# Editing a nanobody against a Roadblock/LAMTOR2 domain-containing protein

The target, a Roadblock/LAMTOR2 domain-containing protein: MAKGLEETLDDLQEIEGVEACILYRIDGVPITLRARGYQEHLLETMFWLEKQIKQVLGEMNKEGLTETIFYFRSNRILMAPSSRSTVLVTITDAEANQQLTSLETLRASKIIGECVT

The starting nanobody, numbered sequentially along its chain: EVQLVESGGGVVQPGGSLRLSCAASGFGYIINPMYWYRQAAGIERELIARITRDGTAGYVDSVKGRFTISRDNSENTMYLQMNSLRAEDTGLYYCAAIAESIRTGRSYLYWGQGTLVTVSS

Predicted starting complex, target first:
């Protein structure tokens, strides 16, 4: 059986250093999320993400964009288009293995794209 | 396991008021925070207000001073008091909430089906 959307998010969230993963519509509306009792700033981050998704991904386009990474002092935010209409966001602490979390975010985005198509 | 049900939408004249409710059900979950979103015709859904379990509220600029979000933790019900309503407030109003499973410590996002608010003269 193909791995479902929820199992995919569960697996991604289990990776060390991954604090949350959020599936968004390309217009910035969240579809679903997983978090580890995530801290209060998740709300502010989600406000910010809605704006970035609309501006960055709505026009910059899914045809060539594979991943965008924002580096903050204490966190990283990875954004990967998962379909024509969705984007997967992974939030990690700054000490997470960047290569692993990027690879697993891209793998998850591909799986999710197959689920939502 | 968590369900969100909105109510209180309707038709009102400019300058009028409405009070929306969102009841959250779900044994074994902590509901925190809760959100109101709205979607006007031709416009994408937008967050308008949020409230944490301790009562801390936040608003977007377009509704600040006119809308008041509140919650009753004993009933897991959130409210949106909307005053001085304008034509641009017309839209479908959605409740959303993050729920943490007490058993597993994992958090999930839940959505309601929306309640329609129409402001017209």
């Amino acid at each position: 059986m193909a791995k479902g959307l929820e199992e995919t998010l569960d697996d991604l969230q289990e990776i060390e250093g991954v604090e949350a993963c959020i599936l968004y519509r390309i217009d910035g509306v969240p579809i679903t999320l997983r978090a580890r009792g995530y801290q209060e700033h998740l709300l502010e981050t989600m406000f910010w993400l809605e704006k970035q998704i609309k501006q960055v991904l709505g026009e910059m386009n899914k045809e060539g964009l594979t991943e965008t990474i924002f580096y903050f002092r204490s966190n990283r935010i990875l954004m990967a288009p998962s379909s024509r209409s969705t984007v997967l966001v992974t939030i990690t602490d700054a000490e997470a293995n960047q290569q692993l979390t990027s690879l697993e975010t891209l793998r998850a985005s591909k799986i999710i794209g197959e689920c939502v198509t | 396991e968590v369900q969100l049900v909105e109510s209180g939408g309707g038709v009102v004249q400019p300058g009028g008021s409405l009070r929306l409710s969102c009841a959250a059900s779900g044994f074994g979950y902590i509901i925190n925070p809760m959100y109101w979103y709205r979607q006007a015709a031709g416009i994408e859904r937008e967050l308008i207000a949020r409230i944490t379990r301790d009562g801390t509220a936040g608003y977007v600029d377009s509704v600040k001073g006119r809308f008041t979000i509140s919650r009753d933790n004993s009933e897991n019900t959130m409210y949106l008091q909307m005053n001085s309503l304008r034509a641009e407030d017309t839209g479908l109003y959605y409740c959303a909430a993050i729920a943490e499973s007490i058993r597993t410590g994992r958090s999930y996002l839940y959505w309601g089906q929306g309640t329609l608010v129409t402001v017209s003269s």

All structures and binding changes described here were predicted by computation, and none was measured.

1. The first edit, R50M, replaced a CDR2 arginine that lay against Leu43 and Phe47 on a target helix. The design probably ranked worse, so the starting sequence remained the working design. Met50 kept the contact with Leu43 but lost Phe47. Methionine would ordinarily suit such a hydrophobic surface, and the contacts offered no firm explanation for this uncertain decline.

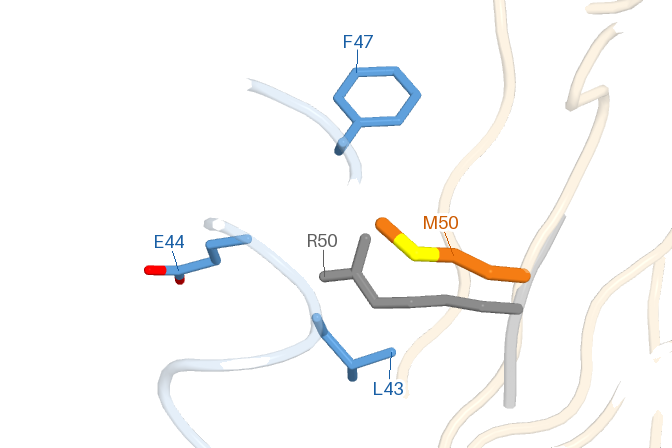
R50M beside target Leu43, Glu44 and Phe47, with the old side chain in gray, the new one in orange and target residues in blue. The close-ups each come from a single predicted structure, whose polar contacts are dashed; the discussion ignores those that don't recur across predictions.

2. L109Y changed a CDR3 leucine nestled against target Pro30, Thr32 and Leu33, where a loop runs into a strand. The edit was predicted to impair binding severely and was dropped. The nanobody could no longer be placed reliably on the target, leaving no new contacts to interpret. Most likely, a site that fitted leucine had no room for a long, rigid ring with a polar tip.

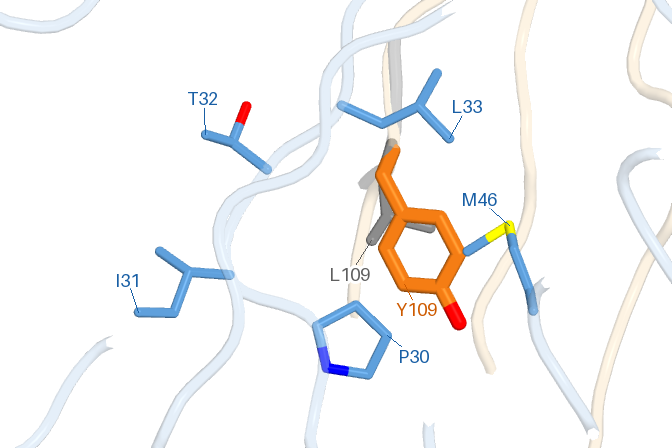
L109Y with target Pro30, Ile31, Thr32, Leu33 and Met46.

3. In CDR3, R106T removed an arginine that formed a salt bridge with target Glu14. This design ranked better and became the working design. Thr106 rested against target Arg34 and hydrogen-bonded to Arg36, while binder Arg50 lost its contact with target Phe47. A small, neutral hydroxyl side chain plausibly suited this arginine-bearing strand better than another positive charge, enough to outweigh the lost salt bridge.

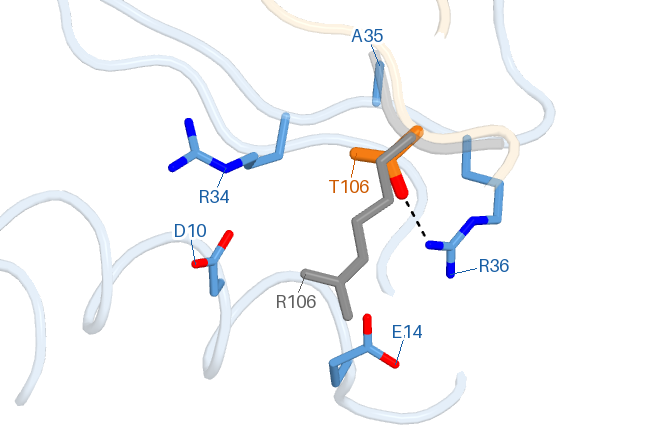
R106T among target Asp10, Glu14, Arg34, Ala35 and Arg36.

4. T52S+G105P+S107G altered CDR2 and CDR3 together. Binder Thr52 had grazed target Leu43, and Gly105 had grazed target Ala35 and Arg36. Binder Ser107 had sat against target Ala35, paired with it backbone to backbone, and hydrogen-bonded to Gln39. The result was expected to be a much weaker binder and was set aside. Ser52 had no lasting contact, Pro105 still brushed the same residues, and Gly107 retained only the backbone bond. Binder Asn32 and Glu100 gained hydrogen bonds to target Glu40 and Gln39, respectively, but binder Trp111 lost its bond to the backbone of target Pro30. Stiffening CDR3 at one point and loosening it at another may have disturbed its fit, although no single edit could be blamed.

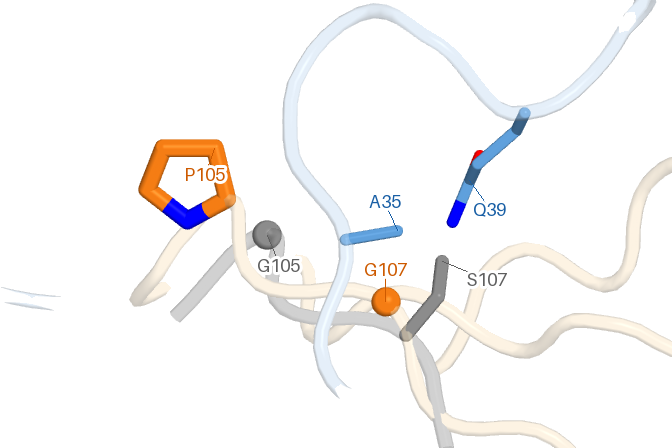
S107G and G105P near target Ala35 and Gln39.

5. I98T put a smaller, more polar residue in place of a CDR3 isoleucine touching target Leu33 and Leu42. The ranking hardly moved, and Ile98 stayed. Thr98 made no persistent contact, but binder Arg50 regained target Phe47, Glu100 met target Gly37, and Gly105 formed a backbone hydrogen bond with that same glycine. These gains may have offset the lost hydrophobic packing.

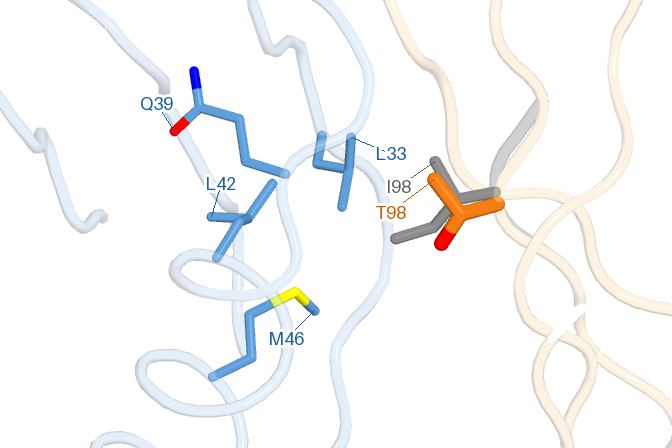
I98T with target Leu33, Gln39, Leu42 and Met46.

6. Next came R50S+S107N+Y108L. In the working design, Arg50 touched target Leu43, Ser107 engaged target Ala35 and Gln39, and Tyr108 in CDR3 lay along target Arg34. The combination ranked far worse and was discarded. Ser50 and Leu108 kept their predecessors' partners, and Asn107 added a hydrogen bond to the Ala35 backbone while losing the one to Gln39. Binder Tyr37 also reached target Pro30. These modest changes did not account for so large a drop. Losing the aromatic face against Arg34 was one possible cause, but that edit was not made alone.

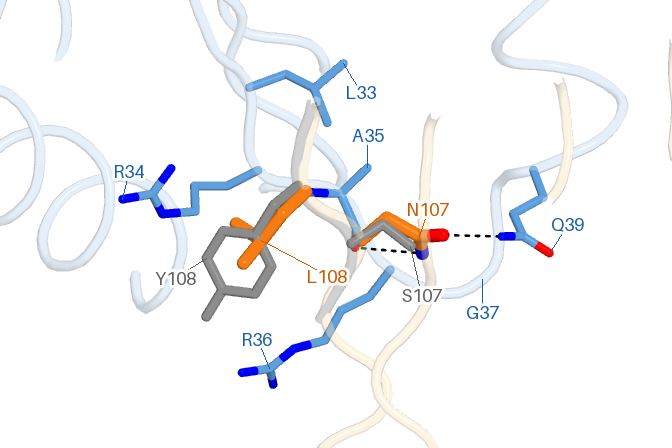
S107N and Y108L along target Leu33 to Gly37, with Gln39.

7. T104K placed a lysine in CDR3 where threonine had only skimmed target Arg36. Predicted binding was essentially unchanged, and the edit was not kept. Lys104 found no stable partner, which suggested that it could point into solvent and keep its charge away from the target's arginines.

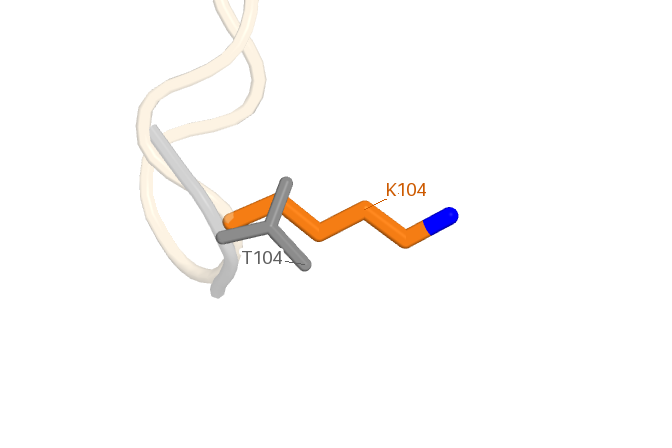
T104K, with no target residue near enough to be drawn.

8. N32Q lengthened a CDR1 side chain that had no consistent contact with the target. This edit was predicted to improve binding and joined R106T in the working design. Gln32 now lay against Tyr38 in a target loop, as did its binder neighbor Pro33. In CDR3, Glu100 contacted target Gly37, and Gly105 bonded to its backbone. Framework Arg45 also moved clear of the like charge on target Arg25. The extra methylene probably let the side chain reach the tyrosine ring, helping both CDRs settle around this loop.

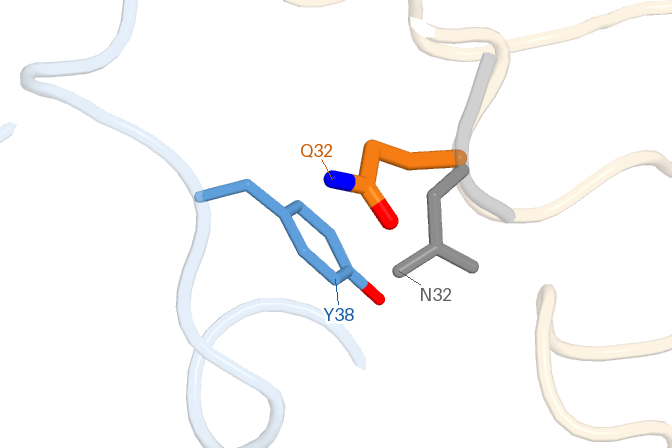
N32Q beside target Tyr38.

9. At the same position, Q32P exchanged the glutamine resting on target Tyr38 for proline. A much weaker binder was predicted, so Gln32 was retained. Pro32 had no sustained contact, although binder Arg53 picked up Tyr38, and binder Ile98 and Thr106 touched target Leu33 and Arg34, respectively. Proline presumably lacked the reach of glutamine, and its constrained backbone may also have reshaped CDR1.

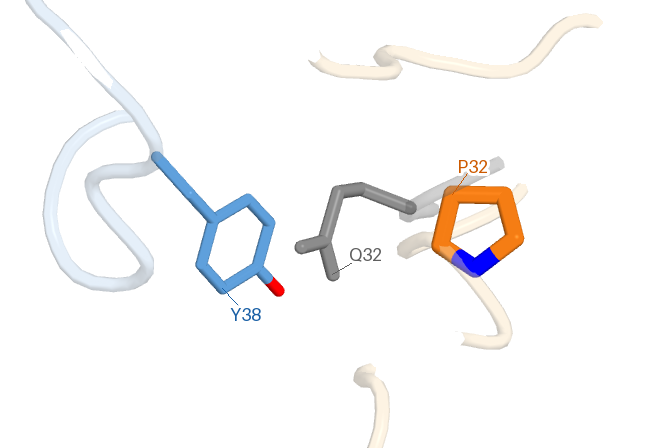
Q32P beside target Tyr38.

10. Y35F+T56S+G58Y combined an edit in CDR1, where Tyr35 lightly touched target Leu43, with two at CDR2 positions that had no regular target partner. The design ranked better, and all three edits were carried forward. Phe35 packed more fully against Leu43, Ser56 remained free, and Tyr58 just reached target Phe47. Binder Arg50 and Ile98 recovered contacts with target Leu43 and Leu33, respectively. Removing the hydroxyl at position 35 may have let the ring sit closer to the hydrophobic helix, though this design could not separate the three contributions.

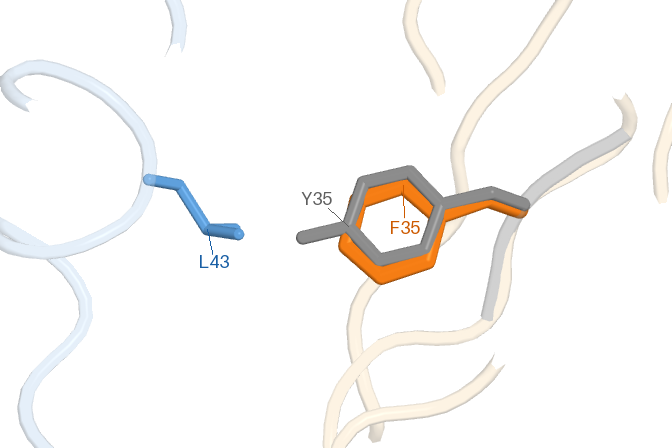
Y35F next to target Leu43.

11. T52R+I98L+Y108P replaced binder residues that lay against target Glu40, Leu33 and Arg34, in that order. Together they were predicted to impair binding greatly, and none was kept. Some new contacts looked favorable: Arg52 formed a salt bridge with Glu40, and Leu98 touched both Leu33 and target Tyr38. Pro108, however, only grazed Leu33 and Arg34, while binder Glu100 and Ser107 lost their contacts with target Gly37. Proline has neither an aromatic face nor a backbone NH, and it may have distorted CDR3 along the target strand, but the other edits could have contributed.

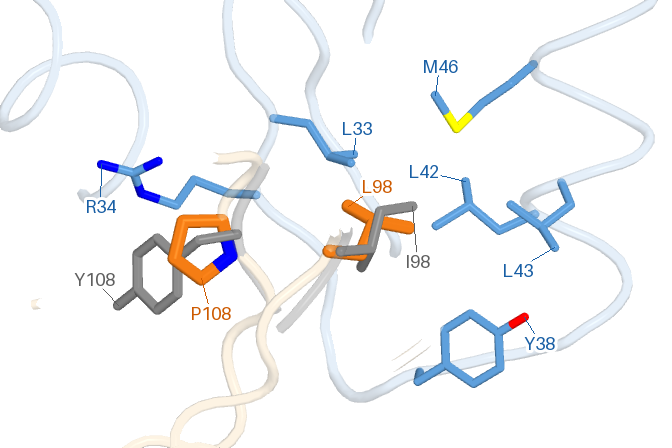
I98L and Y108P with target Leu33, Arg34, Tyr38, Leu42, Leu43 and Met46.

12. R50Y introduced an aromatic ring where the CDR2 arginine touched target Leu43. It ranked about level with the working design, which kept Arg50. Tyr50 spanned target Leu43 and Phe47, framework Leu47 also met Phe47, and binder Ile98 reached target Tyr38. The ring was evidently accommodated, but extra packing around Phe47 seemed to be worth little.

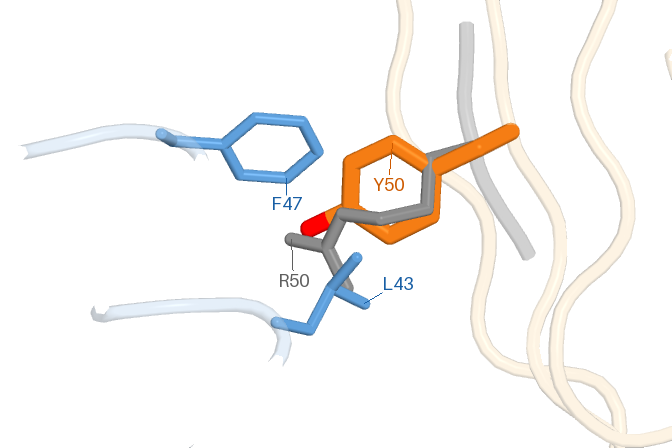
R50Y facing target Leu43 and Phe47.

13. Y58G restored the original CDR2 glycine, removing a glancing contact with target Phe47. The design was expected to bind about as well, and Tyr58 stayed in the working design. Gly58 had no steady partner. Binder Phe35, Leu47 and Arg50 all gained contact with target Phe47, while Arg50 left target Leu43, and binder Ile98 and Leu109 left target Leu33. This reversal suggested that the gain in design 10 did not require Tyr58. Phe35 was a likelier source than Ser56, given its contact with the helix, but the two were never separated.

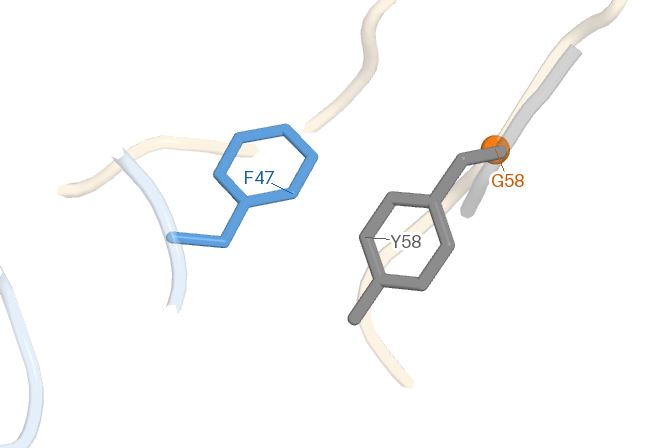
Y58G near target Phe47.

14. D54G removed a CDR2 aspartate that sat close to another negative charge, target Glu40. No appreciable change in binding was predicted, and the edit was left out. Gly54 relieved the charge pairing and made no lasting contact of its own. The repulsion may have been mild because water screened it, or added loop flexibility may have cancelled the benefit.

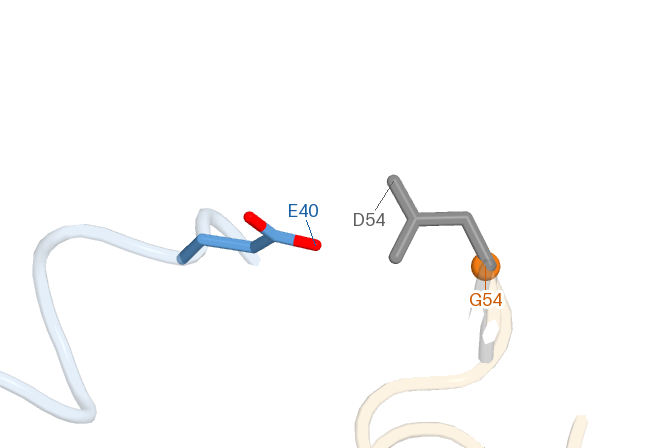
D54G near target Glu40.

15. With Y108D, aspartate replaced the CDR3 tyrosine lying along target Arg34. This design ranked worse and was not pursued. Asp108 still touched Arg34 and even formed a salt bridge with it. A broad aromatic ring can cover much of an arginine and interact favorably with its charge, which probably counted for more than an ion pair that had to compete with water.

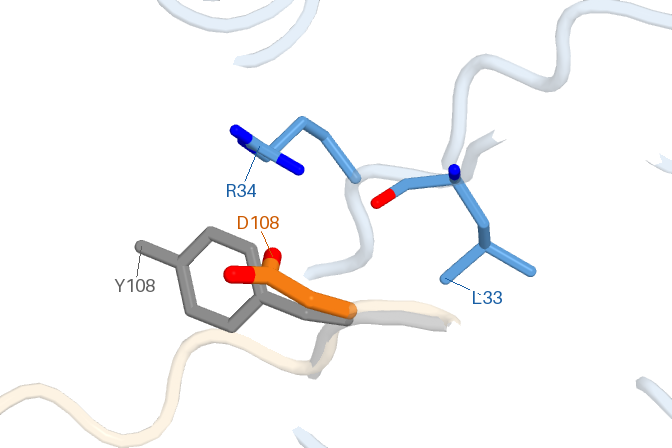
Y108D beside target Leu33 and Arg34.

16. G105K added a long, charged side chain to the CDR3 glycine whose backbone bonded to that of target Gly37. The ranking was much the same, and the working design kept Gly105. Lys105 preserved the hydrogen bond, although binder Ile98 lost touch with target Leu33. Because the interaction ran through the main chain, the added lysine side chain apparently mattered little.

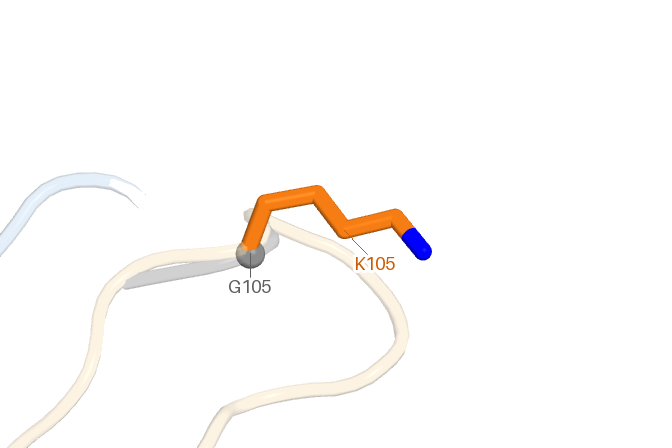
G105K, with no target residue close enough to appear.

The best design overall was design 10, which carried N32Q+Y35F+T56S+G58Y+R106T. It ranked far better than the starting nanobody, and its interface was predicted with confidence.

Its sequence: EVQLVESGGGVVQPGGSLRLSCAASGFGYIIQPMFWYRQAAGIERELIARITRDGSAYYVDSVKGRFTISRDNSENTMYLQMNSLRAEDTGLYYCAAIAESIRTGTSYLYWGQGTLVTVSS

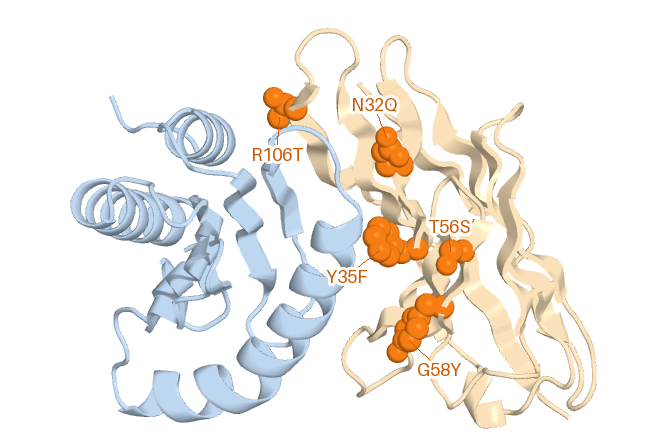
The whole final complex, with the target in pale blue, the binder in pale orange and side chains that differ from the start as orange spheres.

Against this target, the predictions favored a CDR3 running along the strand from Thr32 to Arg36 and the loop beyond it, held by backbone hydrogen bonds from binder Ser107 to target Ala35 and from binder Gly105 to target Gly37. Within that CDR, they preferred a small, neutral threonine at 106, an aromatic ring at 108 against target Arg34, and a compact leucine at 109 against target Pro30, Thr32 and Leu33. Framework Trp111, never edited, covered target Val29 and Pro30. In CDR1, they favored a glutamine at 32 long enough to reach target Tyr38 and, less certainly, a nonpolar ring at 35 against target Leu43.

Binder positions 54, 58, 98, 104 and 105 tolerated the single edits tried, and position 50 accepted tyrosine without gain. The predictions argued against a bulky ring at 109, proline at 32 and aspartate at 108, and against the combinations that replaced Ser107 or Tyr108. Salt bridges were a poor guide on their own: the model favored a design that gave one up at 106 and disfavored one that gained one at 108.